Editing a nanobody against a ParB/Sulfiredoxin domain-containing protein

Our target is a ParB/Sulfiredoxin domain-containing protein from Actinomycetota.

Target sequence: MVAMVDFMSLEEQVDKDFTVARRRAWLRGLVRRVWGKAGGGKLLAFQEMRRSLGASGGIARGRSTVELERIVGSDGKSDWFDERFMPLRGLSRERWKRIDRALRLGAELPPVSLYKLGDAYFVRDGHHRVSVARFHGAEWIDAEVTEFWSPRAPEAPAPAREHPTGAATALAL

Starting nanobody, the binder: EVQLVESGGGLVQTGDSLRLSCAASGSISNFAVTAWFRQAPGKQRELVARVRPGLPPLYADFAKVRFTISRDTAKQTVYLQMSSLRPEDTAVYYCAVISADYEYWGQGTQVTVSS

Predicted starting complex, target first:
């Protein structure tokens, strides 16, 4: 008799995704502590960058598709996520899981809201959507962009190449 | 605030067919999916099938052959056609609209399949 194949429920898959996402953040934090790298591991704070660079008020640029690797910070909530937008303590696990469930069922993620300063982007709204998209290896995200100008615009950080990107996920159902 | 109303459940015999309906009382975002779930006594709620504009339907393995999900956009209604019903299909069937921003659930409709 052929054994019945057990199905992992949608909720089990979503729970596992969150656990894996949290583990990625924990492991990255451990590597930093063990090898003494200073200054890494945090999202850039948009308001501090804006002030230090003397950035002018933003111009709405409308909808565009943005590389996730260029999203390097946020306006608020920077303590909820590591530098790769993997979840830390303090974020709503239920909100993260709801978005992951929606994505796994084939719902589209609405555009996030980003501030652009130089080559870098900062999340104004949609932090959990960025986190879930990064977790699944997406390269691009839809965004509404507000661009700020500075005479000393920041250089975007180099992309990390330590993990596969663009891999097919369960989202390709 | 969208209300979902399921209908079409009832008591049927093994081998019978039923069509469940899920009517929405408001606009549903094109970003959202509409799905059927079921919950048998003592079991966790499980996905049966889902639809979204622009994607083929997705089915749970137990439903792939016997169940068909379809959408009538004009009526804002999603159907679940169930064929060759078995006693293990006995459950409360729930309609849901699921998106990144919200989840709406109906009250459920009972399906009971006798031998």
């Amino acid at each position: 008799m052929v054994a019945m194949v057990d199905f992992m429920s949608l909720e089990e898959q979503v729970d596992k995704d969150f656990t894996v996402a949290r583990r990625r953040a924990w492991l990255r934090g451990l590597v930093r502590r063990v090898w003494g790298k200073a200054g890494g591991g945090k999202l850039l704070a948009f308001q501090e960058m804006r002030r230090s660079l003397g950035a002018s008020g933003g111009i709405a640029r409308g909808r565009s598709t943005v590389e996730l690797e260029r999203i390097v910070g946020s306006d608020g909530k920077s303590d909820w996520f590591d530098e790769r937008f993997m979840p830390l303590r303090g974020l709503s696990r239920e909100r993260w899981k709801r978005i992951d469930r929606a994505l796994r069922l084939g719902a589209e993620l609405p555009p996030v809201s980003l501030y652009k300063l130089g080559d870098a982007y900062f999340v104004r709204d949609g932090h959990h959507r960025v986190s879930v998209a990064r977790f699944h290896g997406a390269e691009w995200i839809d965004a509404e962009v507000t661009e700020f100008w500075s005479p000393r615009a920041p250089e975007a950080p180099a992309p990390a190449r330590e993990h596969p990107t663009g891999a097919a996920t369960a989202l390709a159902l | 605030e969208v209300q979902l109303v399921e209908s079409g459940g009832g008591l049927v015999q093994t081998g019978d067919s039923l069509r469940l309906s899920c009517a929405a009382s408001g606009s549903i975002s094109n970003f959202a999916v509409t799905a059927w779930f079921r919950q048998a006594p003592g079991k966790q709620r499980e996905l049966v099938a889902r639809v979204r504009p622009g994607l083929p339907p997705l089915y749970a393995d137990f439903a792939k052959v016997r169940f068909t999900i379809s959408r009538d956009t004009a009526k804002q209604t999603v159907y679940l056609q169930m064929s060759s019903l078995r006693p293990e299909d006995t459950a409360v069937y729930y309609c849901a609209v699921i998106s990144a921003d919200y989840e709406y659930w109906g009250q459920g409709t009972q399906v009971t399949v006798s031998s």

Every structure and every binding effect here is computed, not measured, and any of them could be wrong.

The starting nanobody is our first incumbent, and the first variant is p.Asp101Leu/p.Glu103Asn. For this pair, binding to the target is predicted to be much lower, so the incumbent stays. Counting straight along the binder chain, both residues sit in the third CDR loop. In the incumbent, Glu103 lies against the target's Arg98 and Arg101 and forms a salt bridge with Arg101, while Asp101 only grazes Arg98 and Pro110. The model can't place the variant reliably, so we have no new contacts to read. Asn103 has no charge to offer Arg101, which probably hurts, but the two edits came together and the blame can't be divided.

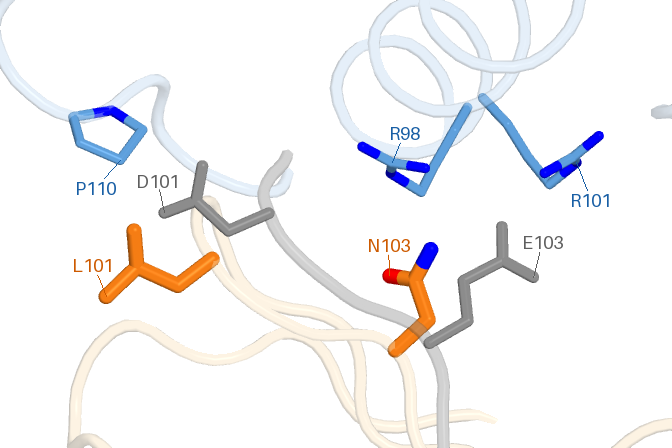
Close-up of p.Asp101Leu/p.Glu103Asn laid onto the earlier design's pose, with the old side chains gray, the new ones orange, and the target's Arg98, Arg101 and Pro110 blue. Dashes in these pictures mark polar contacts in a single prediction; the description keeps to bonds found in a majority of the models.

Next, p.Ala32Met/p.Leu58Phe. Quick pass on this one: it seems to hurt predicted binding, and it isn't carried forward. Ala32, in the first CDR loop, has a glancing contact with the target's Ala107. Leu58, in the second loop, has no lasting contact at all. Again the model settles on no dependable pose. Both new side chains are bulkier than the old ones, and that may be hard to accommodate, but the contacts don't tell us which edit matters.

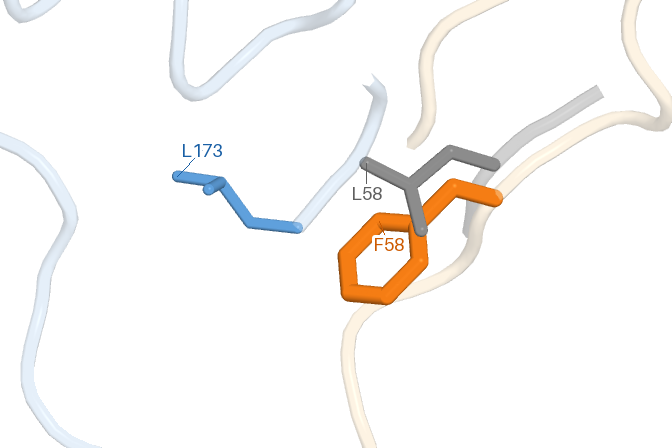
Close-up of p.Leu58Phe, with the target's Leu173 drawn.

The third variant is p.Arg52Asn/p.Glu103Asp. Due to this pair, the interaction is, by prediction, badly undermined, and we keep the incumbent. Arg52, in the second CDR loop, does a lot in the starting design: its side chain hydrogen-bonds to the backbone of the target's Gly106, rests on Ala107 and Glu108, and makes a salt bridge with Glu108. Glu103 is the partner of the target's Arg101 that we met earlier. The variant has no trustworthy pose. Asn52 gives up the positive charge facing Glu108, a likely cost. Asp103 keeps its negative charge on a shorter side chain, and we can't tell how much that adds.

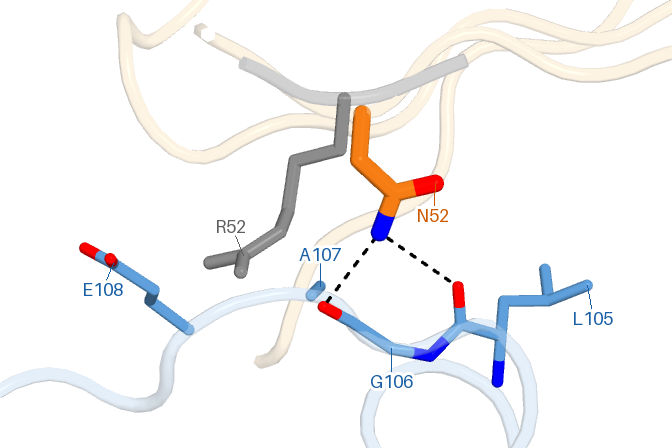
Close-up of p.Arg52Asn, with the target's Leu105, Gly106, Ala107 and Glu108 drawn.

Now position 52 on its own: p.Arg52Tyr. Scoring against the target places it below the running best, as a prediction, so Arg52 remains. The contacts at stake are the same ones, to Gly106, Ala107 and the salt bridge with Glu108. The model finds no firm pose for the tyrosine version. Tyrosine is large and can hydrogen-bond, but it carries no positive charge for Glu108, and that is the simplest inference for the loss.

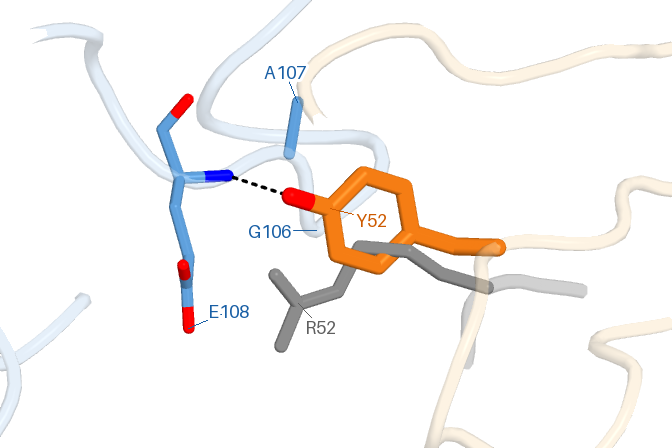
Close-up of p.Arg52Tyr, with the target's Gly106, Ala107 and Glu108 drawn.

Back to the first CDR loop, with p.Asn30Ser. For this edit, binding to the target is predicted to be higher, and Ser30 is carried forward into a new incumbent. Yet residue 30 has no steady contact with the target either before or after. The one change listed is at the neighboring loop, where Arg52 now leans on Gly106 instead of Ala107. That is a small shift, and the contacts don't really explain the gain.

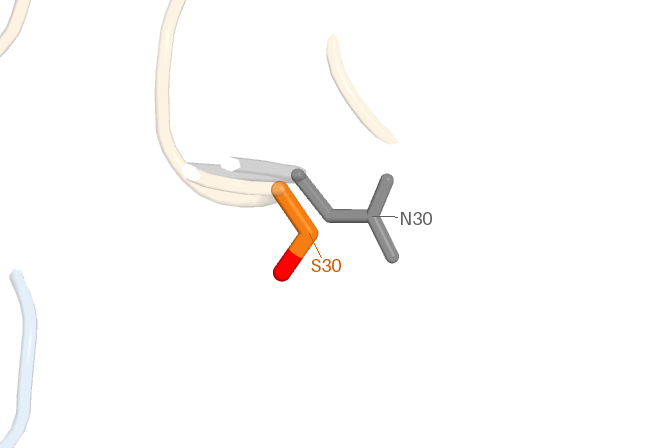
Close-up of p.Asn30Ser, with no target residue close enough to be drawn.

On that new background comes p.Ala32Gly/p.Val33Phe. Quick pass: it seems to hurt predicted binding, and by a wide margin, so neither edit is kept. Val33 is a contact residue, sitting against the target's Leu105, Gly106 and Ala107, with Ala32 just brushing Ala107. The variant has no pose we can rely on. Phenylalanine is much larger than valine, so it may not fit where Val33 sits. Glycine at 32 could contribute too, and nothing here separates them.

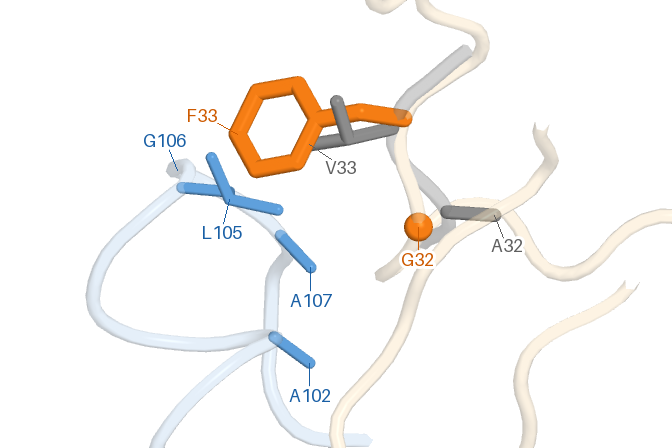
Close-up of p.Ala32Gly/p.Val33Phe laid onto the earlier design's pose, with the target's Ala102, Leu105, Gly106 and Ala107 drawn.

The next variant is p.Phe31Lys/p.Pro57Ile. Due to these edits, the interaction is undermined in the prediction, and the incumbent holds. In the incumbent, Phe31 in the first CDR loop shares a backbone-to-backbone hydrogen bond with the target's Glu108, and its ring lies on Glu108, Pro110 and Pro111. Lys31 keeps the hydrogen bond and the contact with Glu108 but loses both prolines. Residue 57 touches nothing before or after. The whole pose also shifts, and Ala100 comes away from Ile99. Losing a nonpolar aromatic side chain beside two prolines is a plausible reason, though Ile57 came along with it.

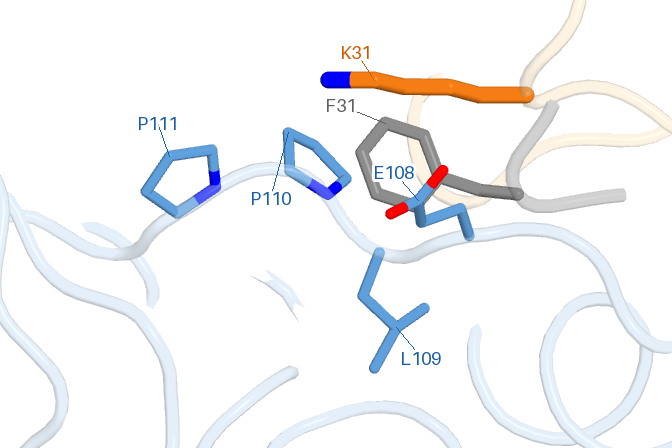
Close-up of p.Phe31Lys, with the target's Glu108, Leu109, Pro110 and Pro111 drawn.

The same position again, alone this time: p.Phe31Pro. Scoring places it far below the running best, still as a prediction, and Phe31 stays. Pro31 has no steady contact with the target: the backbone hydrogen bond to Glu108 is gone, and so is the packing on the two prolines. The pose moves, and Val33 lets go of Gly106. Proline is smaller and not aromatic, so it probably can't replace what phenylalanine supplied.

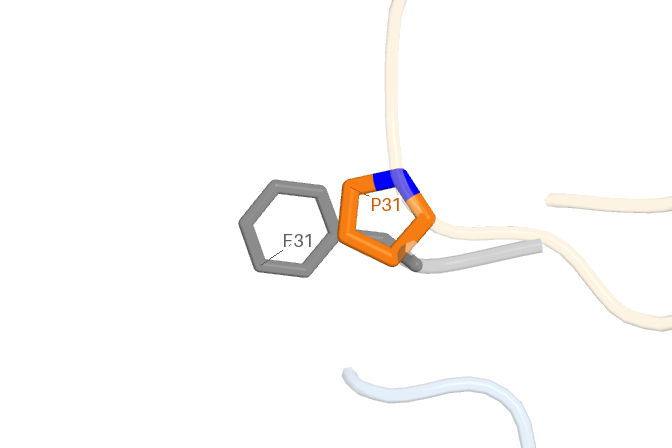
Close-up of p.Phe31Pro, with the old binder laid onto the new pose and no target residue close enough to be drawn.

We return to position 52 with p.Arg52Lys. For this edit, binding to the target is predicted to be higher, and Lys52 joins Ser30 in the new incumbent. Just before the edit, Arg52 was resting on Gly106. Lys52 instead lies on Glu108 and forms a salt bridge with it. Lysine keeps the positive charge that asparagine and tyrosine lacked, which likely suits an acidic neighbor.

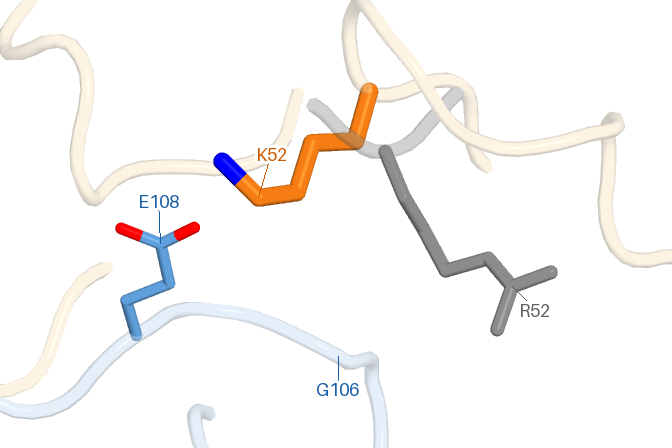
Close-up of p.Arg52Lys, with the old binder laid onto the new pose and the target's Gly106 and Glu108 drawn.

In the third CDR loop, the edit is p.Ile98Asp. Quick pass: it seems to hurt predicted binding severely, and Ile98 stays. That isoleucine packs on the target's Ala102 and Leu105, both nonpolar. With aspartate there, the model gives no convincing pose. A charged side chain is a poor match for nonpolar neighbors, and that probably accounts for the drop.

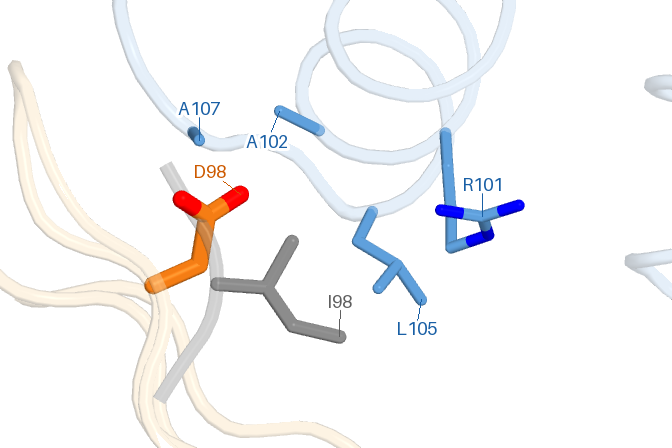
Close-up of p.Ile98Asp laid onto the earlier design's pose, with the target's Arg101, Ala102, Leu105 and Ala107 drawn.

Next, p.Thr34Glu/p.Asp101Glu. Due to this pair, the interaction is reinforced, according to the prediction, and both edits are carried forward. Residue 34, in the first CDR loop, has no steady contact before or after. At 101, aspartate only skimmed Arg98 and Pro110, whereas the longer glutamate settles against Pro110. Meanwhile, the salt bridge between Lys52 and Glu108 drops out. The fuller contact at 101 may help, but the pair was never split, so neither edit can claim the gain.

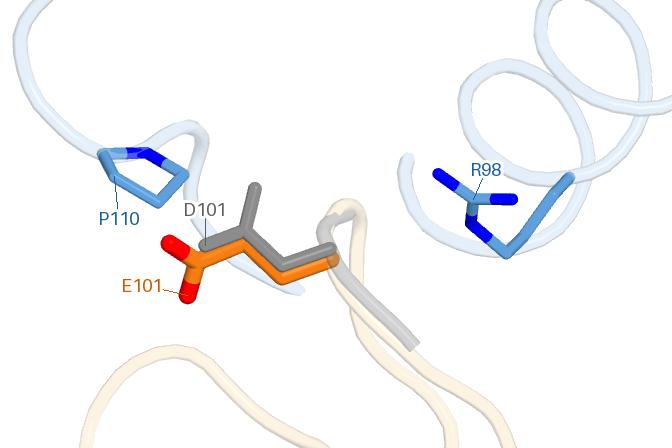
Close-up of p.Asp101Glu, with the target's Arg98 and Pro110 drawn.

The second CDR loop now takes p.Arg50Gln/p.Leu55Ile. Scoring places it far below the running best in the prediction, and both old residues stay. The contacts hardly show why. Arg50's side chain hydrogen-bonds to the backbone of the target's Leu105 and packs on that residue, and Gln50 does both as well. Leu55 had only a light touch on Gly106, which Ile55 loses. Glutamine lacks arginine's positive charge, which may matter, but that is a tentative reading.

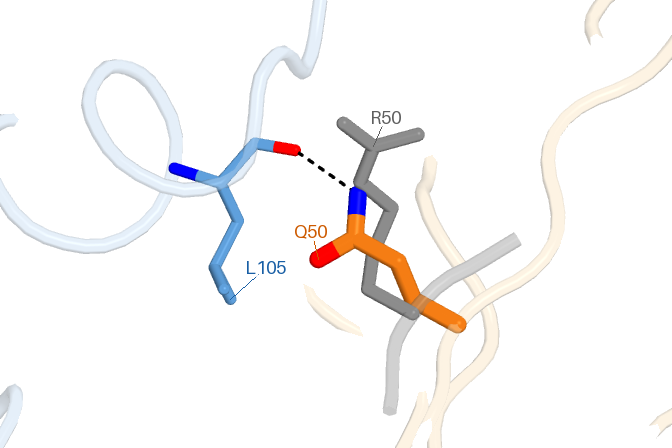
Close-up of p.Arg50Gln, with the target's Leu105 drawn.

Then p.Ser30Asp. For this edit, binding to the target is predicted to be steady, and the incumbent keeps Ser30. Both side chains merely brush Glu108. One might expect two negative charges to repel, but with so slight a contact the model sees no meaningful penalty.

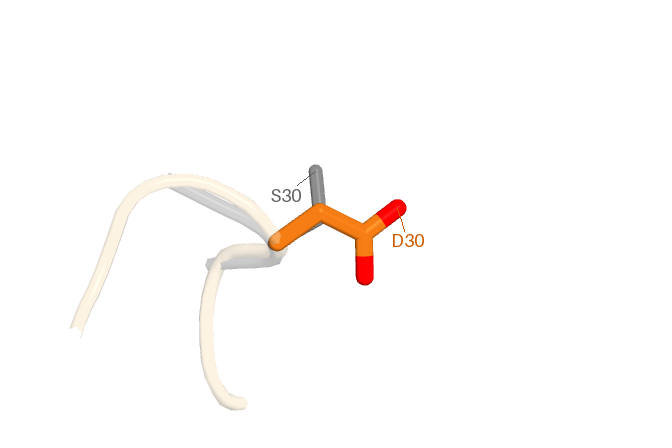
Close-up of p.Ser30Asp, with no target residue close enough to be drawn.

At the tip of the third loop, p.Glu101Leu. Quick pass: it seems neutral for predicted binding, so Glu101 stays. Leu101 still packs on Pro110, and its backbone gains a hydrogen bond to Arg98. Elsewhere Phe31 reaches Leu109, and Ala100 reaches Arg129. These extra contacts bring no predicted advantage. The contact with Pro110 survives in both versions, which may be why they come out level.

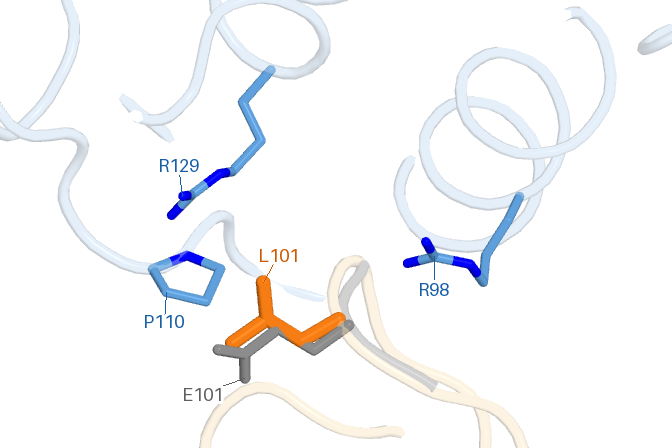
Close-up of p.Glu101Leu, with the target's Arg98, Pro110 and Arg129 drawn.

And position 50 by itself: p.Arg50Leu. Due to this edit, the interaction is strongly undermined in the prediction, and Arg50 stays. Leu50 still packs on Leu105 but loses the hydrogen bond to its backbone. New contacts appear nearby, with Phe37 on Leu105 and Gln44 on Ser9 and Glu12, yet they don't make up for it. Glutamine kept the hydrogen bond and leucine didn't, but both lack the positive charge, so charge is the reading that fits both variants.

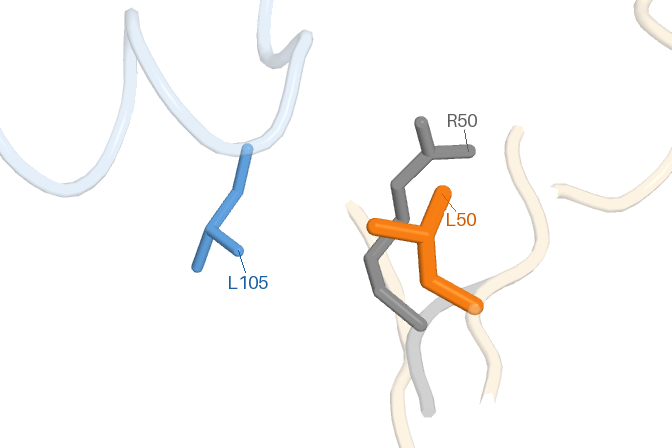
Close-up of p.Arg50Leu, with the target's Leu105 drawn.

That was the last variant. The overall best is the incumbent carrying p.Asn30Ser/p.Thr34Glu/p.Arg52Lys/p.Asp101Glu, predicted to bind far better than the start.

Final sequence: EVQLVESGGGLVQTGDSLRLSCAASGSISSFAVEAWFRQAPGKQRELVARVKPGLPPLYADFAKVRFTISRDTAKQTVYLQMSSLRPEDTAVYYCAVISAEYEYWGQGTQVTVSS

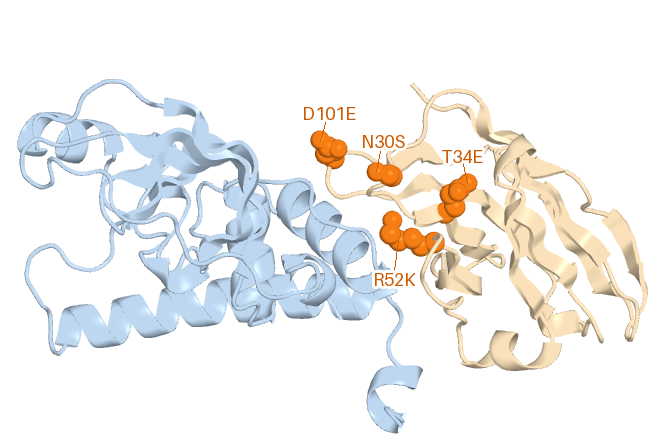
The whole final complex, with the target pale blue, the binder pale orange, and the side chains that differ from the start shown as orange spheres.

So what does this target want from a binder? The predictions favor a nonpolar center: Ile98 against the target's Ala102 and Leu105, with no charge put there, and Val33 against Leu105 and Ala107, where a larger side chain looks risky, though it was tried only alongside a second edit. They favor an aromatic at 31, next to Pro110 and Pro111, rather than lysine or proline, with the lysine result shared with another edit. They favor arginine at 50, since neither glutamine nor leucine stands in for it. At 52 they favor a positive charge near Glu108, lysine over arginine, and neither asparagine nor tyrosine. At 103, glutamate facing Arg101 is the safer choice, though both replacements were tested in pairs. Position 101 is more forgiving: glutamate and leucine both rest on Pro110 and come out level. At 30, serine is preferred to asparagine and matched by aspartate, for reasons the contacts leave open.